# Fitting a minibinder to an arginine-rich helical surface

The site on this hemerythrin-like domain-containing protein from Micromonosporaceae posed a problem of mixed chemistry. Small hydrophobic side chains lay among arginines and scattered acidic groups, so a binder had to cover nonpolar surface without stranding charges away from water.

Target sequence: MAADTTTGRRSYEAARRRRAELLQAIQSFEQAVAAPAGGPAWRERVRRRLRALRDQLAEHMVVTEGPDGLYAELLEHAPRLDRPVAGLVAEHQTLVVRADSLARWLRPDREVERVRQRAGDLLSALSRHRQRGADLVYEAYAMDIGGET

Starting minibinder, 67 residues: MSEVKVKLSKEEIEKLAELAESGKIDELIEYFRKIVKKQIPEELFSPRAFYTAIRLFFKLEEEAEAQ

Computed backbone of the complex, before any changes:
């Protein structure tokens, strides 16, 4: 059965829009961490943005992993991606653990450089996850999965 | 689904807390996985229940720290 190119492009674009809210929360957190650290307001802003990021990560998991979510649509369109999709689901769990750990660790007396380093570790993990997700969506919809043997 | 019964010794709890404090989250997850695999038959292992248990560990640590 040949893939419908118009439907695939619309699904690809819809998948990208569904992911944009998490990206905004990531960027907002990154900006708070990078901002000048003059006084106690900095750590409080970082804590608030991390809380918002954790909320958006939870929402992202619902939108992608739910029965009517992105990953179910991906696997219906491209069943061969089952293992890579399972990898993304597992990554969601480790990202939540990383974010929870950072939130618990973040105290008013932590050195700015240590906060930036630990936040950077979380941001790097999120960046790698997002890249893997984008690559998988592209492979499912934009690359025409009927590929050559 | 939310009922994963994994017994943690005091030494295991202290190790998990040390890894969490150090930010060694990959090592924490792997250490916890080894504990679970010793107690749960492989055919009954559930990744969802596994990570739920880790999150409960962090929740218990939050409550202890608030004391």
């Amino acid at each position: 059965m040949a893939a419908d190119t118009t439907t695939g492009r619309r699904s690809y674009e819809a998948a990208r829009r569904r992911r944009a809210e998490l990206l905004q929360a990531i960027q907002s957190f990154e900006q708070a961490v990078a901002a000048p650290a003059g006084g106690p307001a900095w750590r409080e802003r970082v804590r608030r943005r991390l809380r918002a990021l954790r909320d958006q990560l939870a929402e992202h998991m619902v939108v992608t992993e739910g029965p009517d979510g992105l990953y179910a649509e991906l696997l219906e369109h491209a069943p061969r991606l089952d293992r890579p999709v399972a990898g993304l689901v597992a990554e969601h769990q480790t990202l939540v653990v990383r974010a929870d750990s950072l939130a618990r660790w973040l105290r008013p007396d932590r050195e700015v450089e240590r906060v930036r380093q630990r936040a950077g570790d979380l941001l790097s993990a999120l960046s790698r996850h997002r890249q893997r997700g984008a690559d998988l969506v592209y492979e499912a919809y934009a690359m025409d999965i009927g590929g050559e043997t | 689904m939310s009922e994963v019964k994994v017994k943690l010794s005091k030494e295991e709890i202290e190790k998990l807390a040390e890894l969490a404090e150090s930010g060694k989250i990959d090592e924490l997850i792997e250490y916890f996985r080894k504990i679970v695999k010793k107690q749960i038959p492989e055919e009954l292992f559930s990744p969802r229940a596994f990570y739920t248990a880790i999150r409960l560990f962090f929740k218990l640590e939050e409550e202890a720290e608030a004391q």

All structures and binding effects here were computed, and none has been tested experimentally.

## 1. R55K

The first candidate, with R55K in helix 3, was predicted to bind more weakly than the starting design. Arg55 had rested against target Val96 and formed a salt bridge with target Asp100. Lysine kept the charge but gave no reliable pose, suggesting that arginine's reach or shape mattered in this setting.

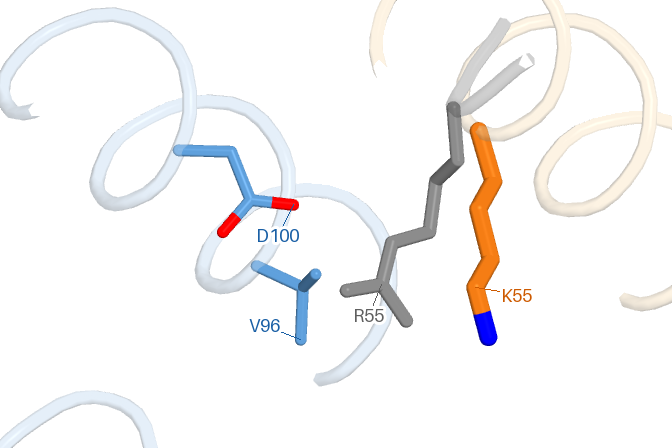
R55K beside target Val96 and Asp100, with the old side chain gray, the new one orange and target residues blue. In every panel, a dashed line is a polar contact in that particular model; a bond that most other predictions lack is treated as absent in the text.

## 2. E21D, S22E and E61L

Combining E21D and S22E in helix 1 with E61L in helix 3 tightened predicted binding, making this the running best. The shorter Asp21 paired with target Arg104 instead of Arg110, kept a backbone hydrogen bond to target Arg118 and added one to Trp105. Binder Leu61 packed against that same Arg104, replacing glutamate's salt bridge, while position 22 still only grazed the target. The arginine may have suited its new partners, but no single change could be credited.

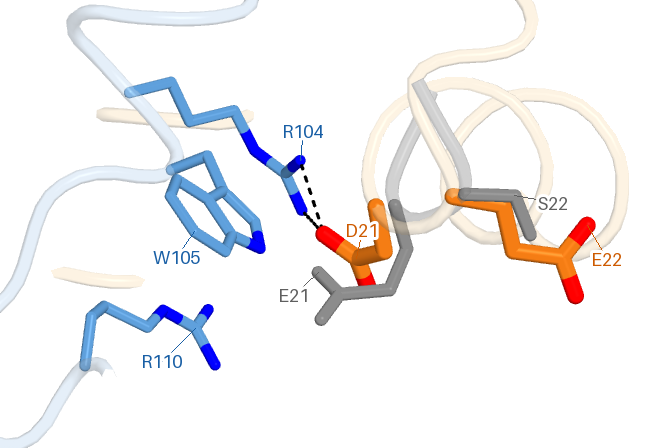
E21D and S22E with target Arg104, Trp105 and Arg110.

## 3. R55E

With R55E, the candidate was predicted to bind more weakly than the running best. It could not be placed with confidence, plausibly because a carboxylate now faced target Asp100 where a salt bridge had been.

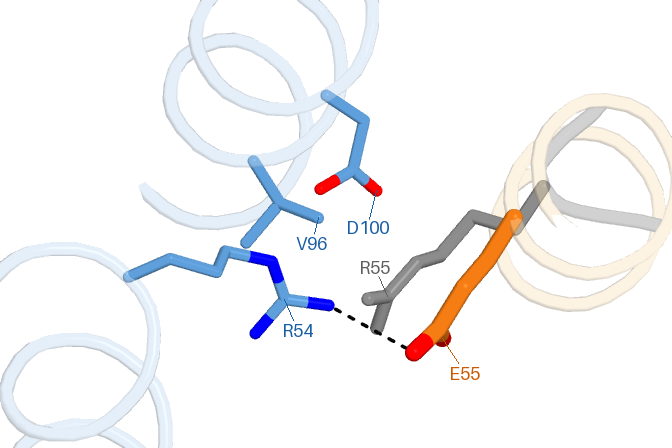
R55E near target Arg54, Val96 and Asp100.

## 4. I25W

I25W, in helix 2, left predicted binding about the same and was not kept. Tryptophan retained isoleucine's contacts with target Val97, Arg98 and Ser101 and also reached Thr94 and Arg118. Other binder residues gained contacts with target Gln93 and Val97, but binder Asp21 lost its bond to target Trp105, and binder Asp26 its bridge to Arg98. Gains and losses apparently cancelled.

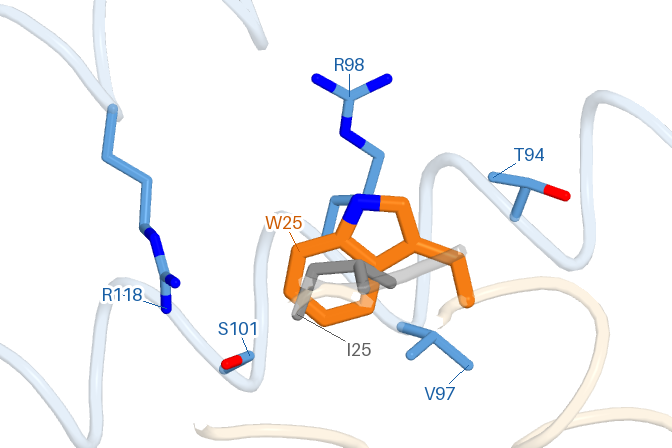
I25W among target Thr94, Val97, Arg98, Ser101 and Arg118.

## 5. A20V, D21E and L61R

The candidate carrying A20V, D21E and L61R was predicted to bind far more weakly. No dependable pose emerged. Binder Arg61 may have repelled target Arg104, where leucine had packed, and Val20 may have crowded an edge that alanine only brushed. Glu21 had been tolerated in the starting binder, though its share here was unknown.

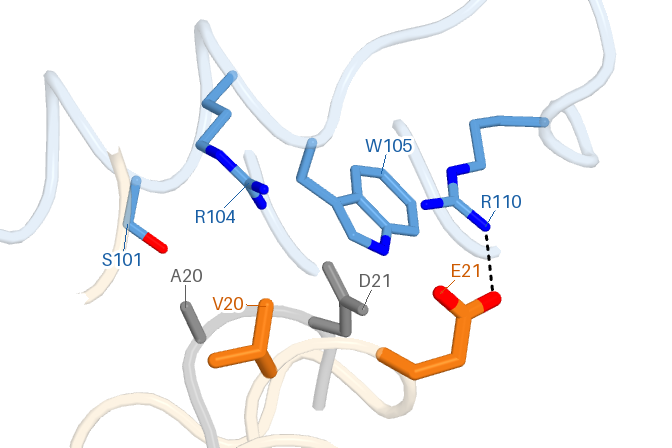
D21E and A20V with target Ser101, Arg104, Trp105 and Arg110.

## 6. I54V

Predicted binding became far weaker with I54V in helix 3. Ile54 had lain against target Val97, and removing one methylene left no convincing complex. Valine was probably too short to fill that hydrophobic contact.

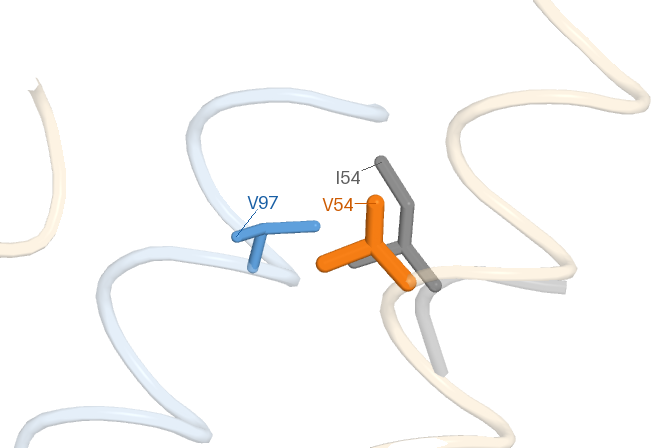
I54V opposite target Val97.

## 7. D21K

The charge reversal D21K was predicted to make binding much weaker. The pose became uncertain, likely because the acid that paired with target Arg104 had given way to a cation among several arginines.

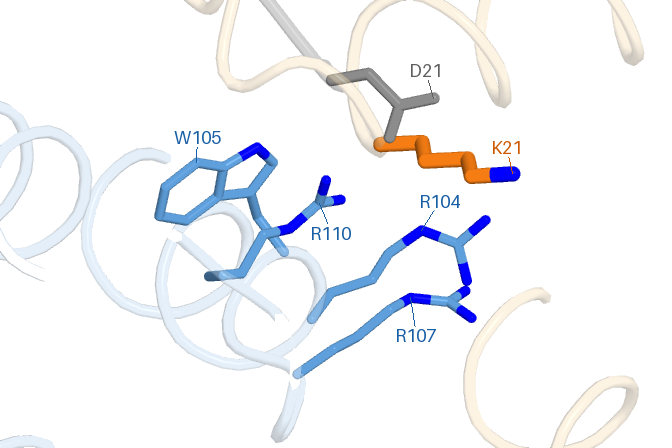
D21K near target Arg104, Trp105, Arg107 and Arg110.

## 8. L61Y

L61Y gave a candidate predicted to bind more weakly. Leu61 had leaned on target Arg104, whereas tyrosine yielded no trustworthy placement. Its rigid ring may have fitted poorly where both leucine and glutamate had been accommodated.

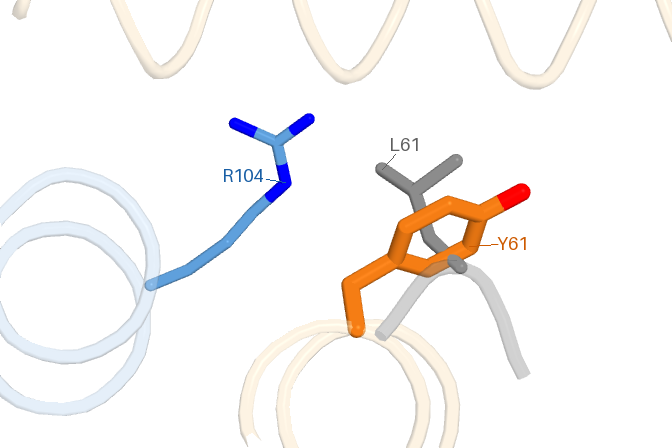
L61Y beside target Arg104.

## 9. L28F

With L28F in helix 2, the binder was predicted to bind far more tightly and became the running best. Leu28 had made no consistent target contact, but phenylalanine reached target Val97. Binder Arg33 and Phe50 also engaged target Gln93, and binder Pro47 met target Val89, although binder Asp26 lost its bridge to target Arg98. The larger ring seemed to fill a gap and help seat the binder along the target helix.

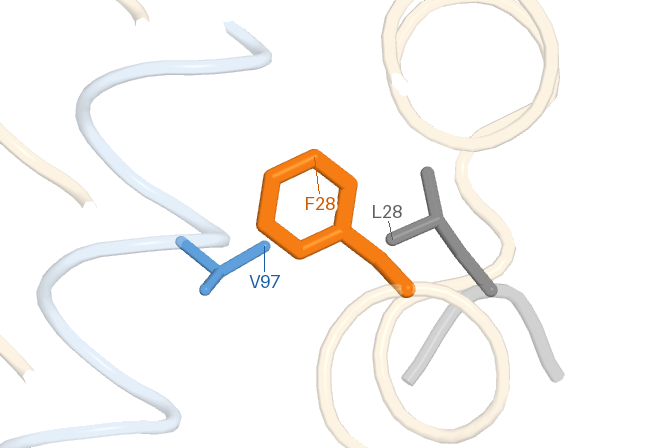
L28F with target Val97.

## 10. F58K

F58K, in helix 3, greatly weakened predicted binding. Phe58 had covered target Asp100, Ser101 and Arg104, and the lysine candidate found no assured pose. A possible pairing with the aspartate presumably could not repay losing a broad ring and bringing positive charge near the arginine.

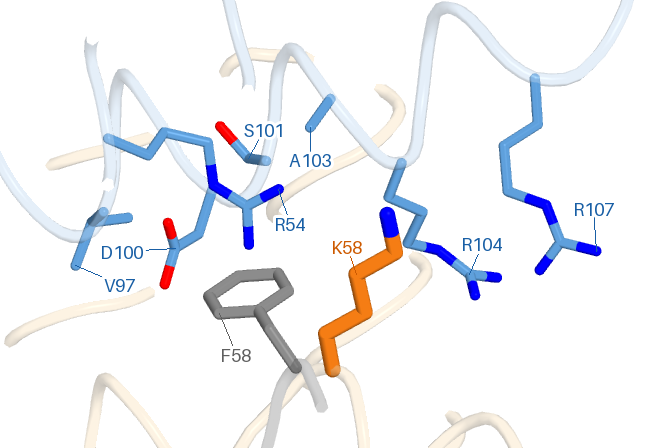
F58K laid onto the earlier design's pose, with target Val97, Asp100, Ser101 and Arg104.

## 11. Y51F

The Y51F candidate was predicted to bind about as tightly as the running best, which stayed in place. On helix 3, Tyr51 had touched target Met61, Glu65 and Val96; phenylalanine kept the methionine and valine contacts and exchanged target Glu65 for Ala58. The hydroxyl therefore looked dispensable.

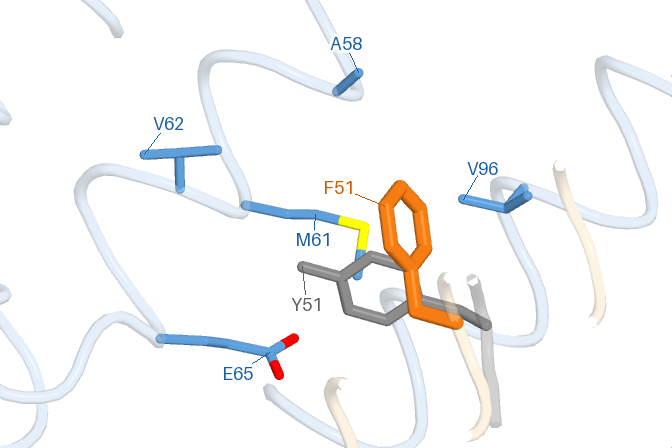
Y51F among target Ala58, Met61, Glu65 and Val96.

## 12. A17V, A20Q and D21A

Together, A17V, A20Q and D21A in helix 1 made predicted binding far weaker. Two alanines that had skimmed the target grew larger, the carboxylate serving target Arg104 disappeared, and the binder's placement became unreliable. Losing that salt bridge was a plausible cause, but crowding could also have contributed.

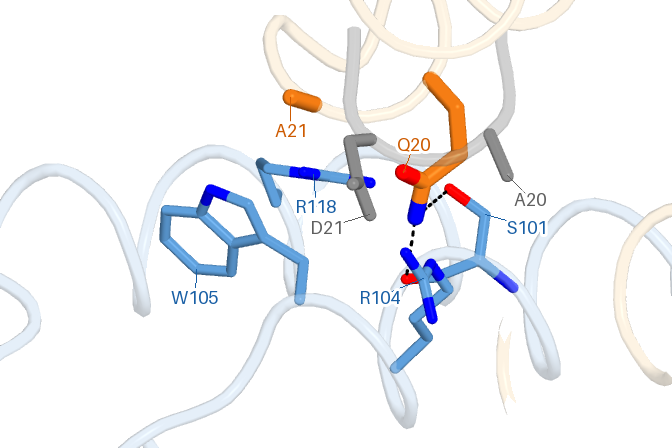
D21A and A20Q with target Ser101, Arg104, Trp105 and Arg118.

## 13. F28Y, I29Q and R55E

A candidate combining F28Y, I29Q and R55E was predicted to bind more weakly. Binder Tyr28 and Gln29 stayed against target Val97 and made hydrogen bonds to target Arg104 and the Thr94 backbone, respectively. Binder Glu55, however, lost hold of target Val96 and Asp100. The pose shifted, with binder Asp21 leaving target Arg104 for Arg107 and Arg110. The new polar contacts apparently failed to compensate, consistent with the earlier result for R55E alone.

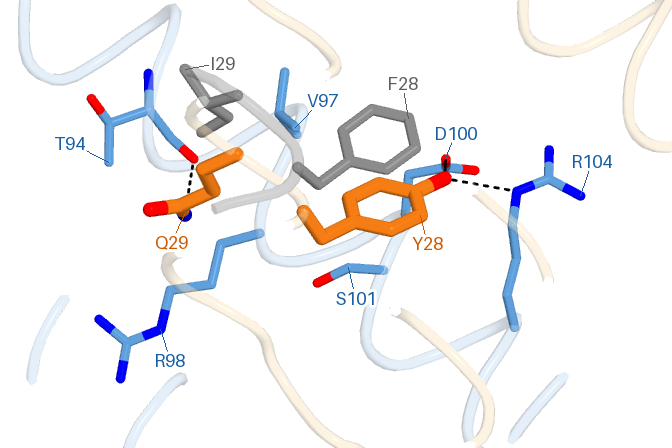
I29Q and F28Y with the old binder laid onto the new pose, near target Thr94, Val97, Arg98 and Arg104.

## 14. D21N, R33F and R48N

Much weaker binding was predicted for D21N, R33F and R48N together. Binder Asn21 offered target Arg104 a hydrogen bond in place of a salt bridge, binder Phe33 lost arginine's bond to target Gln93, and position 48 remained peripheral. The binder also moved, taking its Phe28 off target Val97. Any of these losses could have mattered.

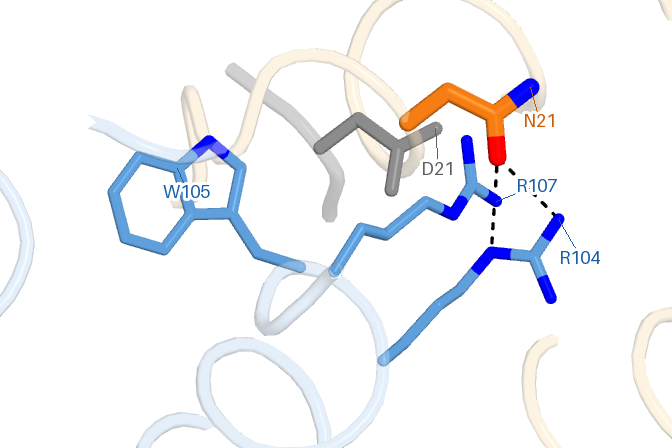
D21N beside target Arg104, Trp105 and Arg107.

## 15. R55K

R55K, now made alongside Phe28, gave a candidate predicted to bind far more tightly, and it became the running best. Lys55 kept the bridge to target Asp100, remained near the like-charged target Arg54 and no longer packed against Val96. Binder Pro47 gained a backbone hydrogen bond to target Gln93, while binder Arg33 lost its bond there and some packing elsewhere lapsed. These contacts did not explain so large a gain. Since the same change had hurt the starting design, its effect evidently depended on the intervening changes.

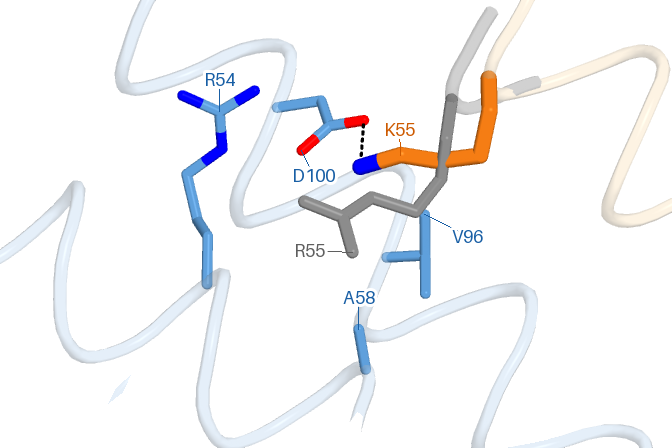
R55K with target Arg54, Ala58, Val96 and Asp100.

## 16. L44E

The loop change L44E made no appreciable difference to predicted binding and was not carried forward. Neither side chain made lasting contact with the target.

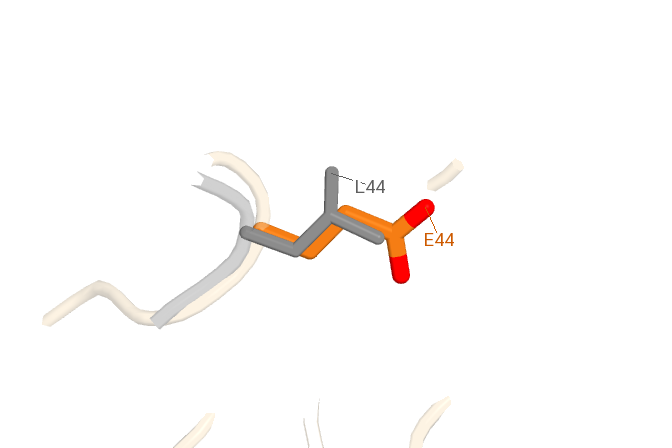
L44E, with no target residue close enough to be drawn.

## 17. F28E, K55Y and F58H

With F28E, K55Y and F58H, the candidate was predicted to bind far more weakly. Two phenylalanines that had covered target Val97 became polar residues, and target Asp100 lost its cationic partner. No credible pose remained, and the three effects could not be separated.

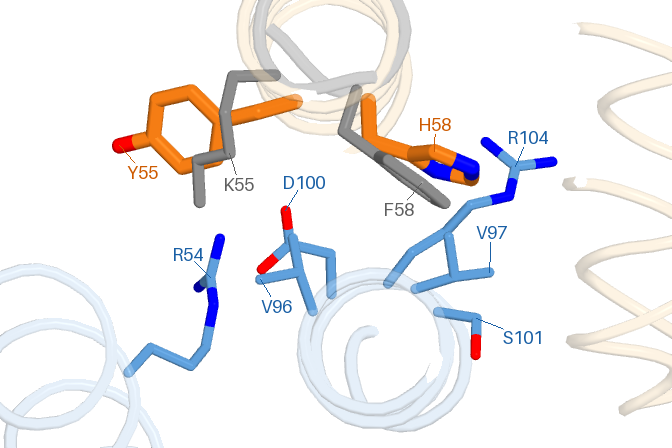
F58H and K55Y laid onto the earlier design's pose, with target Val96, Val97, Asp100 and Arg104.

## What this target wants from a binder

The overall best was candidate 15, which carried E21D, S22E, L28F, R55K and E61L. It had a confidently modelled interface and was predicted to bind far more tightly than the start.

Final sequence: MSEVKVKLSKEEIEKLAELADEGKIDEFIEYFRKIVKKQIPEELFSPRAFYTAIKLFFKLLEEAEAQ

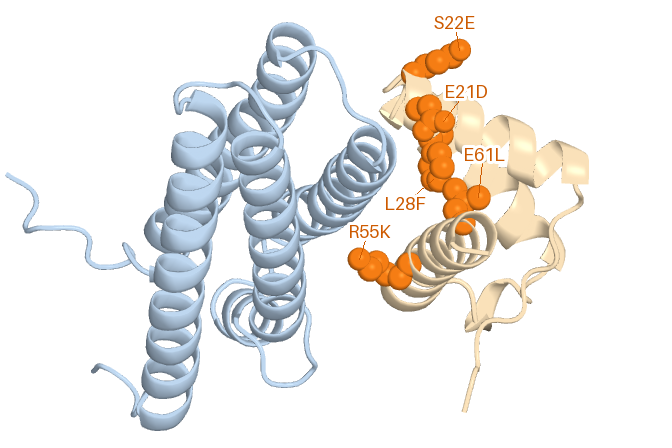
The whole final complex, with the target pale blue, the binder pale orange and side chains that differ from the start as orange spheres.

The predictions favored a well-filled hydrophobic cluster around target Val97, built from binder Ile25, Phe28, Ile29, Ile54 and Phe58. Binder Pro47, Phe50 and either tyrosine or phenylalanine at 51 extended the interface across target Val89, Gln93, Val96 and Met61.

Around that cluster they favored complementary charge: binder Asp21 at target Arg104, with binder Leu61 packed alongside, and a cation at 55 facing target Asp100, preferably lysine in the final setting. Binder Glu65, never varied, paired with target Arg104 and Arg107.

The predictions disfavored shortening binder Ile54, an acid at 55, lysine at 21 or 58, and tyrosine at 61. Extra contacts alone did not ensure tighter predicted binding, and a conservative change was worth revisiting once its surroundings had altered.